Researcher: The target is a HIT domain-containing protein, with this sequence: MPCVFCSIASGDLPAHWVARAPDAMAFLPLPASALAPGHTLVVPREHSAGVHDATPAAFTAAGLMIQRVARAMKVALGASGVCVLNASGPGSGQSVAHLHFHVVPHWEDDEYFAWPEPSGRRLEGDLAQALSDAVDA

The starting design is an 80-residue minibinder: MSEAAKEWILEFVEYELEEEEPENPEPEVPMRLTRAAARELIEFLRARGLIVRVEGDDAEDRPADEGEEVTVIVRRKPKN

This is the structural model for those sequences.
């Protein structure tokens, strides 16, 4: 069974469309999931579970669509800022296992937040070096 | 249909109907779908007591094109 976002991409499920492009699409979340008026999901058409397994082309197409949506929020909604959120993989809170980004508009008089509280997890060692080594591998 | 797809379509339809209801006592929800998806979704929605039609579709003499997008219109049954 295709995931919900694949089904939307193929026309098998409806969506409140914001934009469609060959490699990426933008539509509103279901209202119960909306974080703010105009909150928009940006989704590559090519299926991947998250940031770890997306192709560079799909990831780039999503980035370009995020930019288009954010600019539209400024023009159409008077938004002064945008939060872009992604959750990928187990433990992140991802609810649909198809790479997607939440583009959430903000206004100057907003309570300024969807930033999570700091993790309580501790790790030992030189974390920057460990990450740097893994990125270069 | 997967359970996630059932949940998605029901929430989509219910939200649209509820949002229009205060201003329009007989709201209709249009959906653009492939013809293949429309057949399955129509059966599902009708089984739940909704009235469903394909806009402009009395064309039983048209060739079946599973990828063709059609407009499906959903509304509630009239109250008493």
């Amino acid at each position: 069974m295709p995931c919900v976002f694949c089904s939307i991409a193929s026309g098998d499920l409806p969506a409140h469309w914001v934009a469609r492009a060959p490699d990426a699409m933008a539509f509103l979340p279901l209202p119960a999931s909306a974080l703010a008026p105009g909150h928009t999901l940006v989704v590559p058409r090519e299926h991947s579970a998250g940031v770890h397994d997306a192709t560079p082309a799909a990831f780039t197409a999503a980035g370009l669509m995020i930019q288009r949506v954010a600019r539209a929020m400024k023009v159409a909604l008077g938004a002064s800022g945008v939060c872009v959120l992604n959750a990928s993989g187990p433990g992140s809170g991802q609810s649909v296992a198809h790479l997607h980004f939440h583009v959430v508009p903000h206004w100057e008089d907003d309570e300024y937040f969807a930033w999570p509280e700091p993790s309580g997890r501790r790790l030992e060692g030189d974390l920057a070096q460990a990450l740097s080594d893994a990125v270069d591998a | 249909m997967s359970e996630a797809a059932k949940e998605w379509i029901l929430e989509f339809v219910e939200y649209e109907l509820e949002e229009e209801e205060p201003e329009n006592p007989e709201p209709e929800v249009p959906m653009r779908l492939t013809r293949a998806a429309a057949r399955e979704l129509i059966e599902f929605l009708r089984a739940r007591g909704l009235i469903v039609r394909v806009e402009g579709d009395d064309a039983e003499d048209r060739p079946a094109d599973e990828g063709e997008e059609v407009t499906v219109i959903v509304r509630r049954k009239p109250k008493n």

Where does it sit?

Modeller: Over a target loop running from Gly11 to His16, with the target's nonpolar Val4, Ile8, Leu30 and Pro31 alongside. The binder meets this surface mainly with its first helix and first strand. All structures and binding outcomes here are computed, not measured.

Researcher: Call the best design at each point the parent. The first trial puts proline in place of the binder's Arg32, a strand residue that grazes target Gly11. Does the variant outperform the parent at binding?

Modeller: Yes, it is predicted to, and it becomes the parent. Proline also just grazes Gly11, so contacts don't explain the gain. Its ring may steady the backbone.

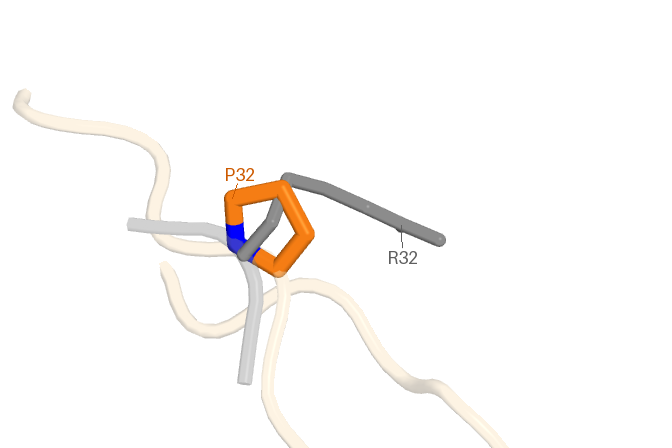
Proline in place of Arg32, with old side chains gray, new ones orange and target residues blue in close-ups, though none is near enough here. In every panel, a dashed line is a polar contact in that particular model; the discussion ignores those that don't recur across predictions.

Researcher: Next come leucine in place of Ser2, which touches target Met1, and tyrosine in place of Phe12, which reaches from the first helix to target Pro14, Ala15 and His16. Do they compromise binding?

Modeller: Yes, severely in the prediction, and no reliable bound arrangement emerges. The added hydroxyl may fit poorly against the loop, but either substitution could be responsible.

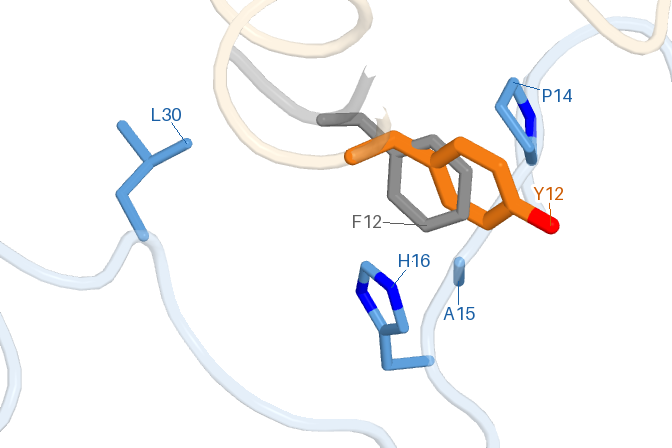
Tyrosine in place of Phe12, beside target Pro14, Ala15, His16 and Leu30.

Researcher: In the first helix, Trp8 contacts target Val4, Phe5, Ile8, Leu13, Phe27 and Leu30 and hydrogen-bonds to the Pro14 backbone. Binder Glu11 lies against target Leu30. Should leucine in place of Trp8 and phenylalanine in place of Glu11 go into affinity maturation?

Modeller: No, they seem to undermine predicted binding badly, leaving the binder's placement uncertain. Losing a large ring and its hydrogen bond is a plausible cause, though not an isolated one.

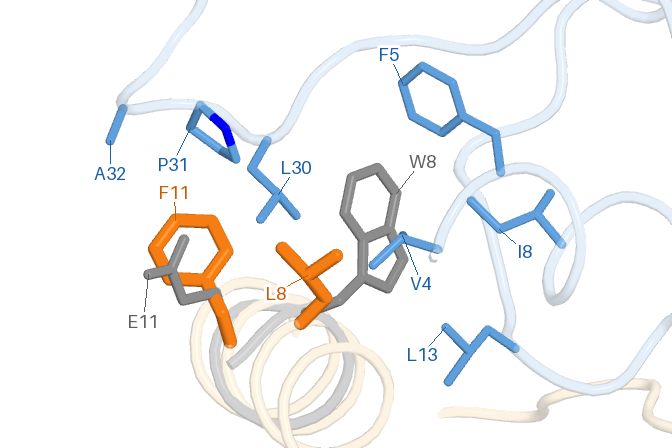
Leucine in place of Trp8 and phenylalanine in place of Glu11, overlaid on the parent's pose near target Val4, Ile8, Leu13 and Leu30.

Researcher: Take tyrosine in place of that same Trp8, with alanine in place of Ile42, a second-helix residue without steady target contact. Does this outperform the parent?

Modeller: Yes, by a large computed margin, and both carry forward. Tyr8 touches target Val4, Ile8, Leu13, Pro14 and Leu30 and keeps the backbone hydrogen bond, while binder Phe12 gains target Leu30. Ala42 makes no lasting contact. The smaller ring may let the helix settle better, although the alanine could contribute.

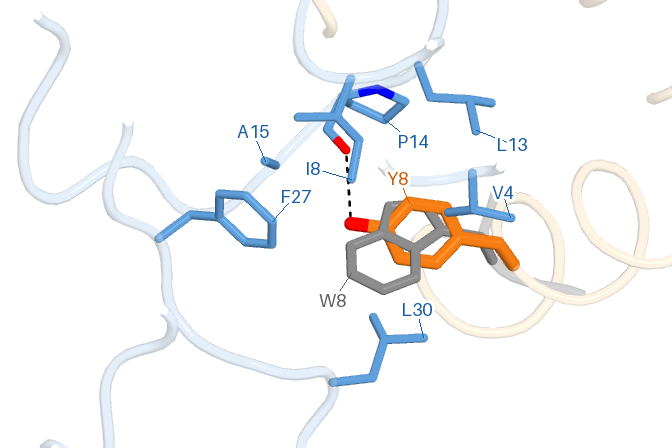
Tyrosine in place of Trp8, among target Val4, Ile8, Leu13, Pro14 and Leu30.

Researcher: Now leucine in place of Ala4, which brushes target Val4, and alanine in place of the strand's Leu33, which rests on target Asp12, Leu13 and Pro14. Is binding compromised?

Modeller: Yes, predicted binding falls sharply, with no dependable placement. Shortening Leu33 probably removes important nonpolar packing, though Leu4 might also crowd the first helix.

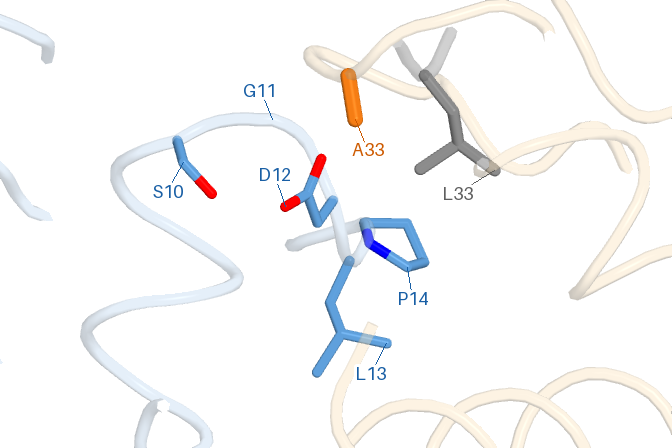
Alanine in place of Leu33, overlaid on the parent's pose near target Asp12, Leu13 and Pro14.

Researcher: The first helix's Ile9 touches target Pro14, and its Tyr15 touches target His16 and Pro31. Should alanine in place of Ile9 and serine in place of Tyr15 go into maturation?

Modeller: Yes, they seem to boost modelled binding, and both join the parent. Ala9 skims target Leu13, and Ser15 retains target Pro31. The reduced contacts don't explain the gain; perhaps less bulk helps the helix sit.

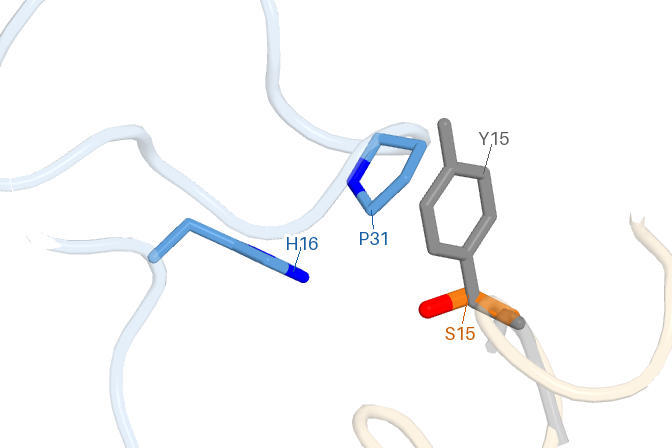
Serine in place of Tyr15, beside target His16 and Pro31.

Researcher: Further along that helix, Glu16 leans on target His16 and hydrogen-bonds to it. Does aspartate in place of Glu16 outperform the parent?

Modeller: No, it is predicted to underperform greatly, and its position is unresolved. Aspartate keeps the charge but is one carbon shorter, so it may reach the histidine poorly in this parent.

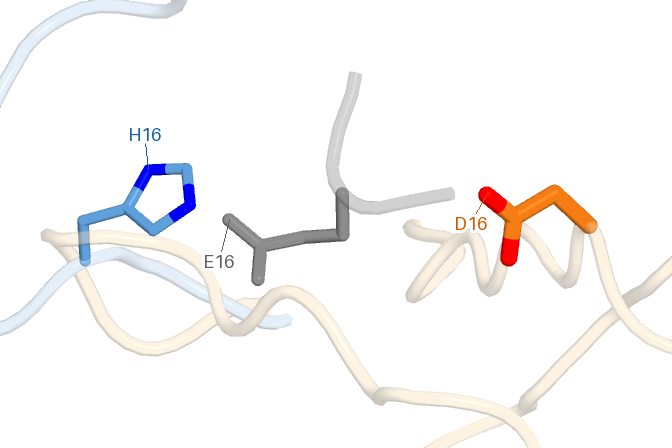
Aspartate in place of Glu16, overlaid on the parent's pose near target His16.

Researcher: Consider glutamine in place of Ser2, beside target Met1, and phenylalanine in place of Tyr8, which fills the nonpolar patch and bonds to target Pro14. Do they compromise binding?

Modeller: Yes, computed binding weakens. Gln2 still touches target Met1, while Phe8 keeps the other nonpolar contacts but loses both packing and hydrogen bonding with Pro14. The missing hydroxyl is the likelier cause.

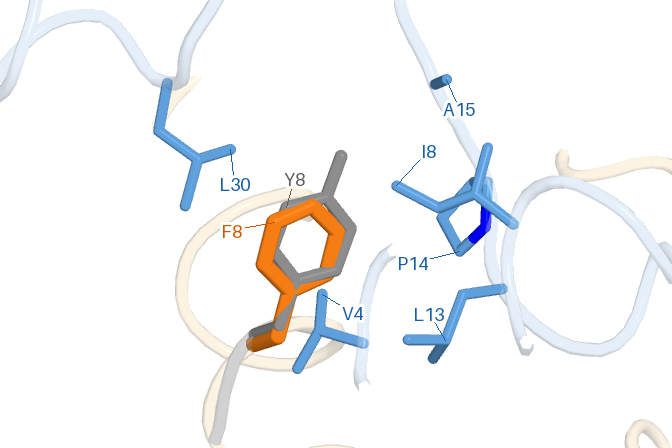
Phenylalanine in place of Tyr8, among target Val4, Ile8, Leu13, Pro14 and Leu30.

Researcher: The first helix's Ala5 touches target Leu13. The strand's Thr34 sits against target Gly11, pairs with it backbone to backbone, and hydrogen-bonds to target Asp12. Should tryptophan in place of Ala5 and tyrosine in place of Thr34 go forward?

Modeller: No, they are expected to undermine binding severely, and no trustworthy complex appears. Either bulky ring could prevent the close approach that backbone pairing needs.

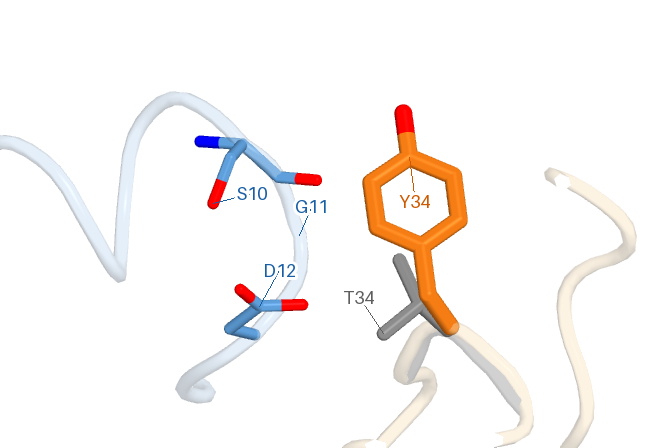
Tyrosine in place of Thr34, overlaid on the parent's pose near target Ser10, Gly11 and Asp12.

Researcher: Next, phenylalanine in place of Leu33, now against target Asp12 and Leu13, and glycine in place of the second helix's Ala37, also against Asp12. Does that outperform the parent?

Modeller: No, it falls far short in the prediction. Phe33 adds target Pro14, but Gly37 scarcely reaches Asp12. Binder Tyr8 loses its packing with target Pro14, as does binder Thr34 with target Gly11. The ring may displace its neighbours, and glycine may loosen the helix.

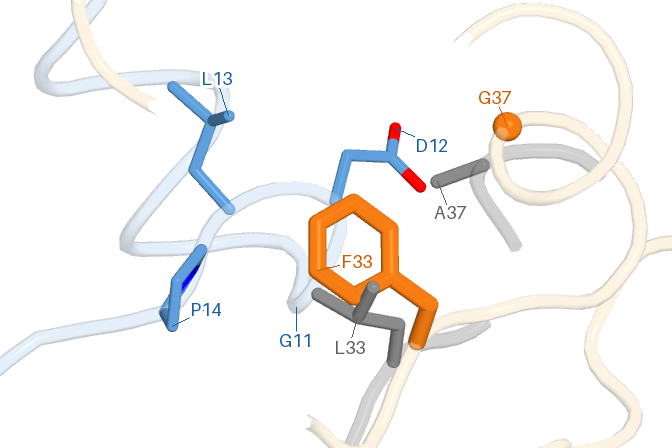
Phenylalanine in place of Leu33 and glycine in place of Ala37, beside target Gly11 through Pro14.

Researcher: What about phenylalanine in place of Tyr8 alone, removing the hydroxyl that bonds to target Pro14? Does it compromise binding?

Modeller: Yes, predicted binding is weaker. The ring still meets target Val4, Ile8, Leu13 and Leu30, but both interactions with Pro14 disappear. With nothing else changed, this suggests the hydroxyl anchors the ring to the target's backbone.

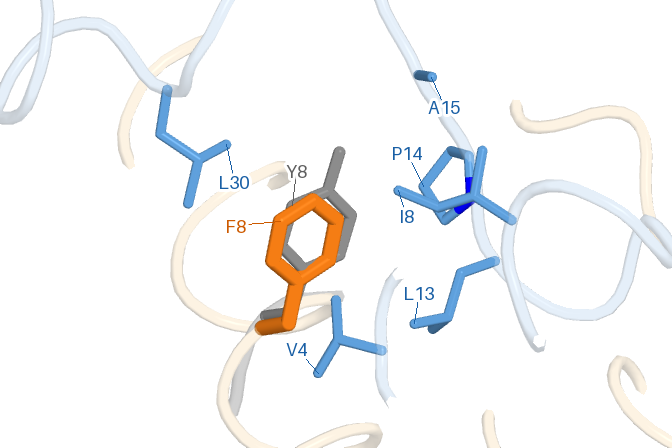
Phenylalanine in place of Tyr8, near target Val4, Ile8, Leu13, Pro14 and Leu30.

Researcher: The strand's Met31 also rests on target Pro14. Should tyrosine in place of Met31 go into maturation?

Modeller: No, it seems to undermine computed binding heavily. Tyr31 still meets Pro14, while binder Ser2 loses target Met1, which hardly explains so large a drop. Flexible methionine may fit where a rigid ring cannot.

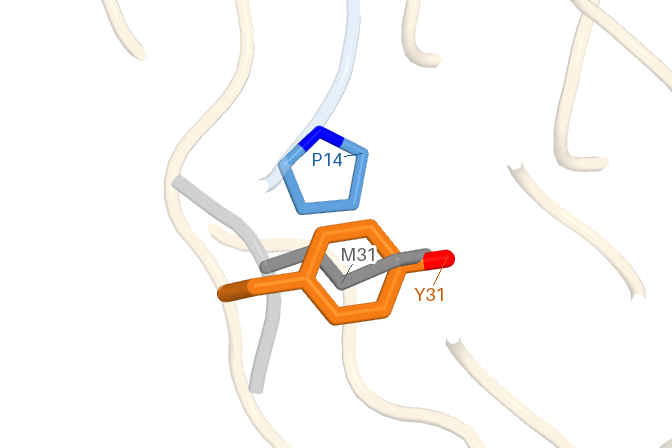
Tyrosine in place of Met31, beside target Pro14.

Researcher: Now aspartate in place of Glu16, the partner of target His16, comes with leucine in place of Glu20, a first-helix residue lacking steady target contact. Does the pair outperform the parent?

Modeller: Yes, it is predicted to, and both are kept. Asp16 hydrogen-bonds to His16 without the former packing, and Leu20 has no consistent target partner. Since aspartate alone fares badly, its effect appears to depend on position 20. Leucine might stabilize the helix or ease repulsion between nearby acids.

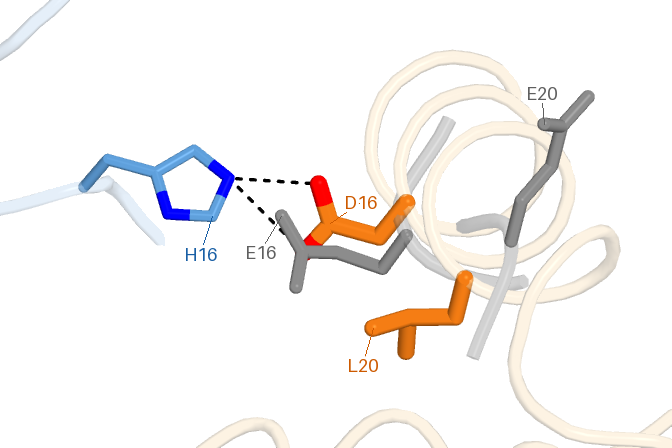
Aspartate in place of Glu16 and leucine in place of Glu20, with target His16.

Researcher: Does leucine in place of Glu11, which lies against target Leu30, compromise binding?

Modeller: No, it matches the parent in the prediction, and the parent stays. Leu11 touches the same residue, so glutamate's carbon stem probably supplies enough packing already.

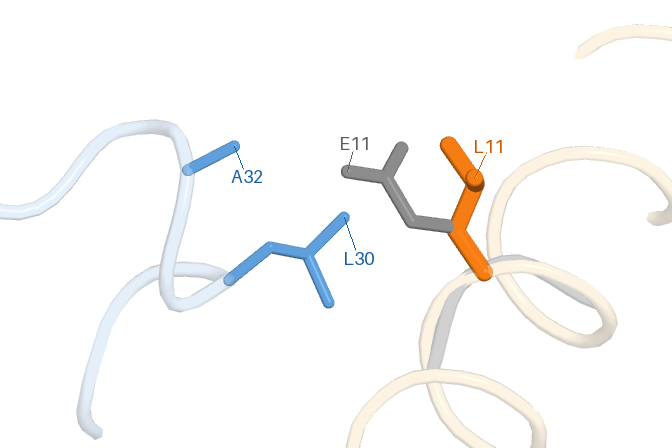
Leucine in place of Glu11, beside target Leu30 and Ala32.

Researcher: The binder's Met1 brushes target Asp12, and its Phe12 covers target Pro14, Ala15, His16 and Leu30. Should tyrosine in place of Met1 and tryptophan in place of Phe12 go forward?

Modeller: No, they seem to weaken modelled binding. Tyr1 packs against target Asp12 and Leu13 and bonds to the Asp12 backbone, while Trp12 keeps phenylalanine's partners. Those contacts don't account for the loss, though the larger ring may fit less comfortably.

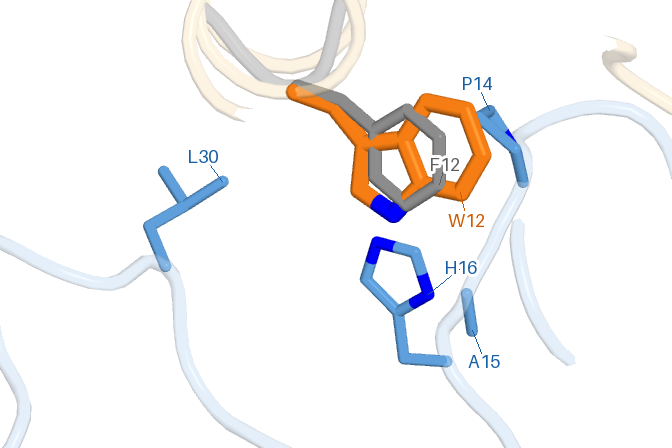
Tryptophan in place of Phe12, beside target Pro14, Ala15, His16 and Leu30.

Researcher: Take serine in place of Tyr8, on the nonpolar patch, and glutamine in place of Met31. Both old residues touch target Pro14. Does this outperform the parent?

Modeller: No, predicted binding is far poorer, without a credible docked arrangement. Both substitutions remove nonpolar surface around Pro14, a likely cause, but their shares can't be separated.

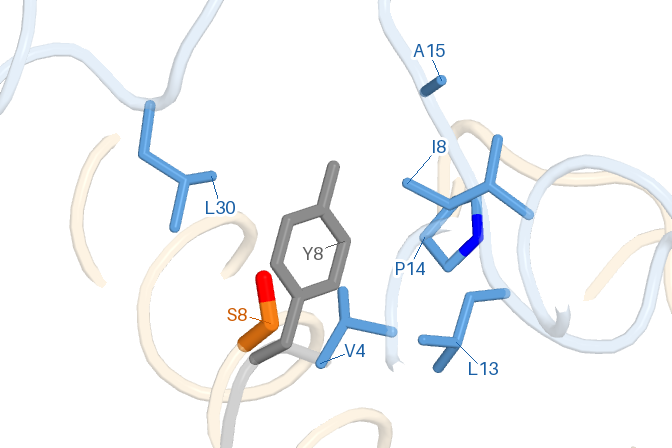
Serine in place of Tyr8, overlaid on the parent's pose near target Val4, Ile8, Leu13, Pro14 and Leu30.

Researcher: Next, valine in place of Ala5, which touches target Leu13, and serine in place of Asp16, which bonds to target His16. Is binding compromised?

Modeller: No, it is computed to be about equal, so the parent stays. Val5 adds target Val4 and Ser7, while Ser16 loses the hydrogen bond and only skims His16. A gain may offset a loss, or both may matter little.

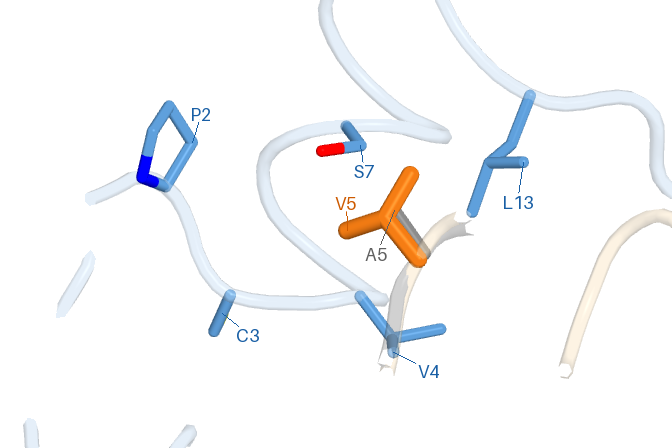
Valine in place of Ala5, near target Val4, Ser7 and Leu13.

Researcher: The parent's Leu33 now rests on target Leu13 and Pro14. Should glutamine in place of Leu33 go into maturation?

Modeller: No, it is expected to undermine binding greatly. Gln33 gives up both partners and lies against target Asp12 instead. A polar amide apparently cannot replace leucine on that nonpolar surface.

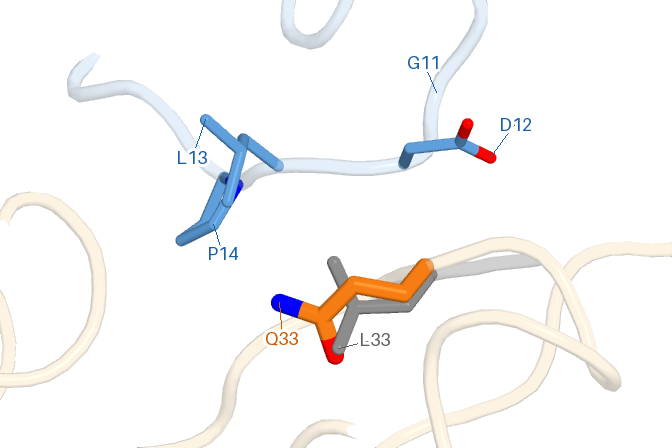
Glutamine in place of Leu33, beside target Gly11 through Pro14.

Researcher: Consider alanine in place of Glu11, against target Leu30, with tyrosine in place of Leu33, against target Leu13 and Pro14. Does that outperform the parent?

Modeller: No, it underperforms by a wide predicted margin. Ala11 hardly reaches Leu30. Tyr33 keeps leucine's partners and adds target Asp12, but binder Thr34 loses its packing and backbone bond with target Gly11. As in the Phe33 variant, a ring may push the strand away, though neither trial isolates it.

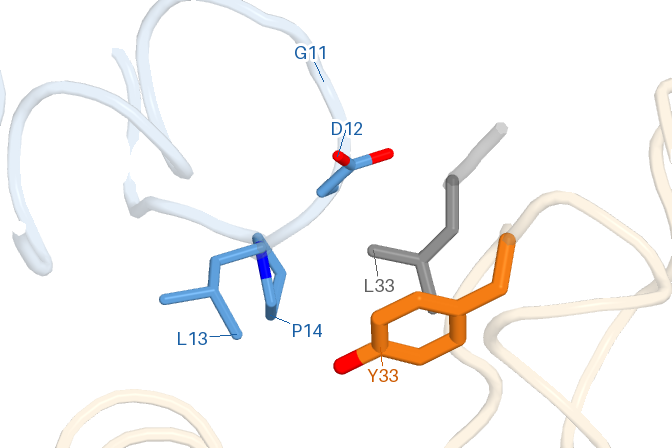
Tyrosine in place of Leu33, beside target Gly11 through Pro14.

Researcher: Which design ranks best overall?

Modeller: The one carrying Tyr8, Ala9, Ser15, Asp16, Leu20, Pro32 and Ala42. It has a confidently modelled interface and is predicted to bind far better than the start: MSEAAKEYALEFVESDLEELEPENPEPEVPMPLTRAAARELAEFLRARGLIVRVEGDDAEDRPADEGEEVTVIVRRKPKN

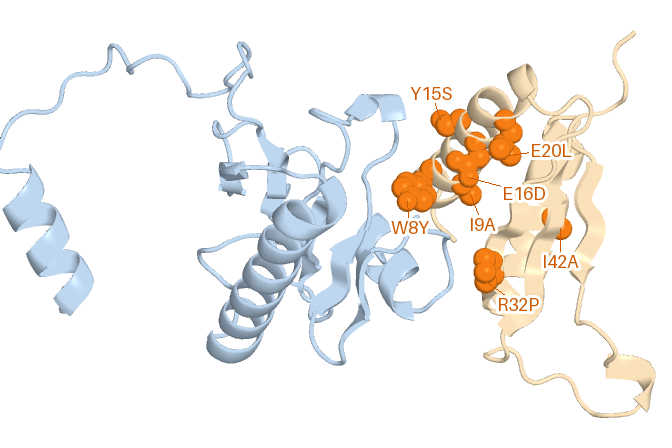
The whole final complex, with the target pale blue, the binder pale orange and side chains that differ from the start as orange spheres.

Researcher: What does this target want from a binder?

Modeller: The predictions favor snug nonpolar packing around target Leu13 and Pro14, secured by hydrogen bonds to that loop. On the binder's first helix, that means tyrosine at 8, offering both a ring and a hydroxyl, and phenylalanine at 12. Small residues at 9 and 15 are favored together, and 11 accepts glutamate or leucine. An acid at 16 pairs with target His16, but aspartate is favored only alongside Leu20, and serine there is tolerated together with Val5.

On the binder's strand, they favor flexible methionine at 31, proline at 32, leucine at 33, and threonine at 34 bonded to target Gly11 and Asp12, with the second helix's Ala37 close by. They disfavor removing the hydrogen-bond donor at 8, tyrosine at 31 and glutamine at 33. Variants with a ring at 33 also fare poorly, so avoid bulk that adds contacts while disturbing the strand's fit against the loop.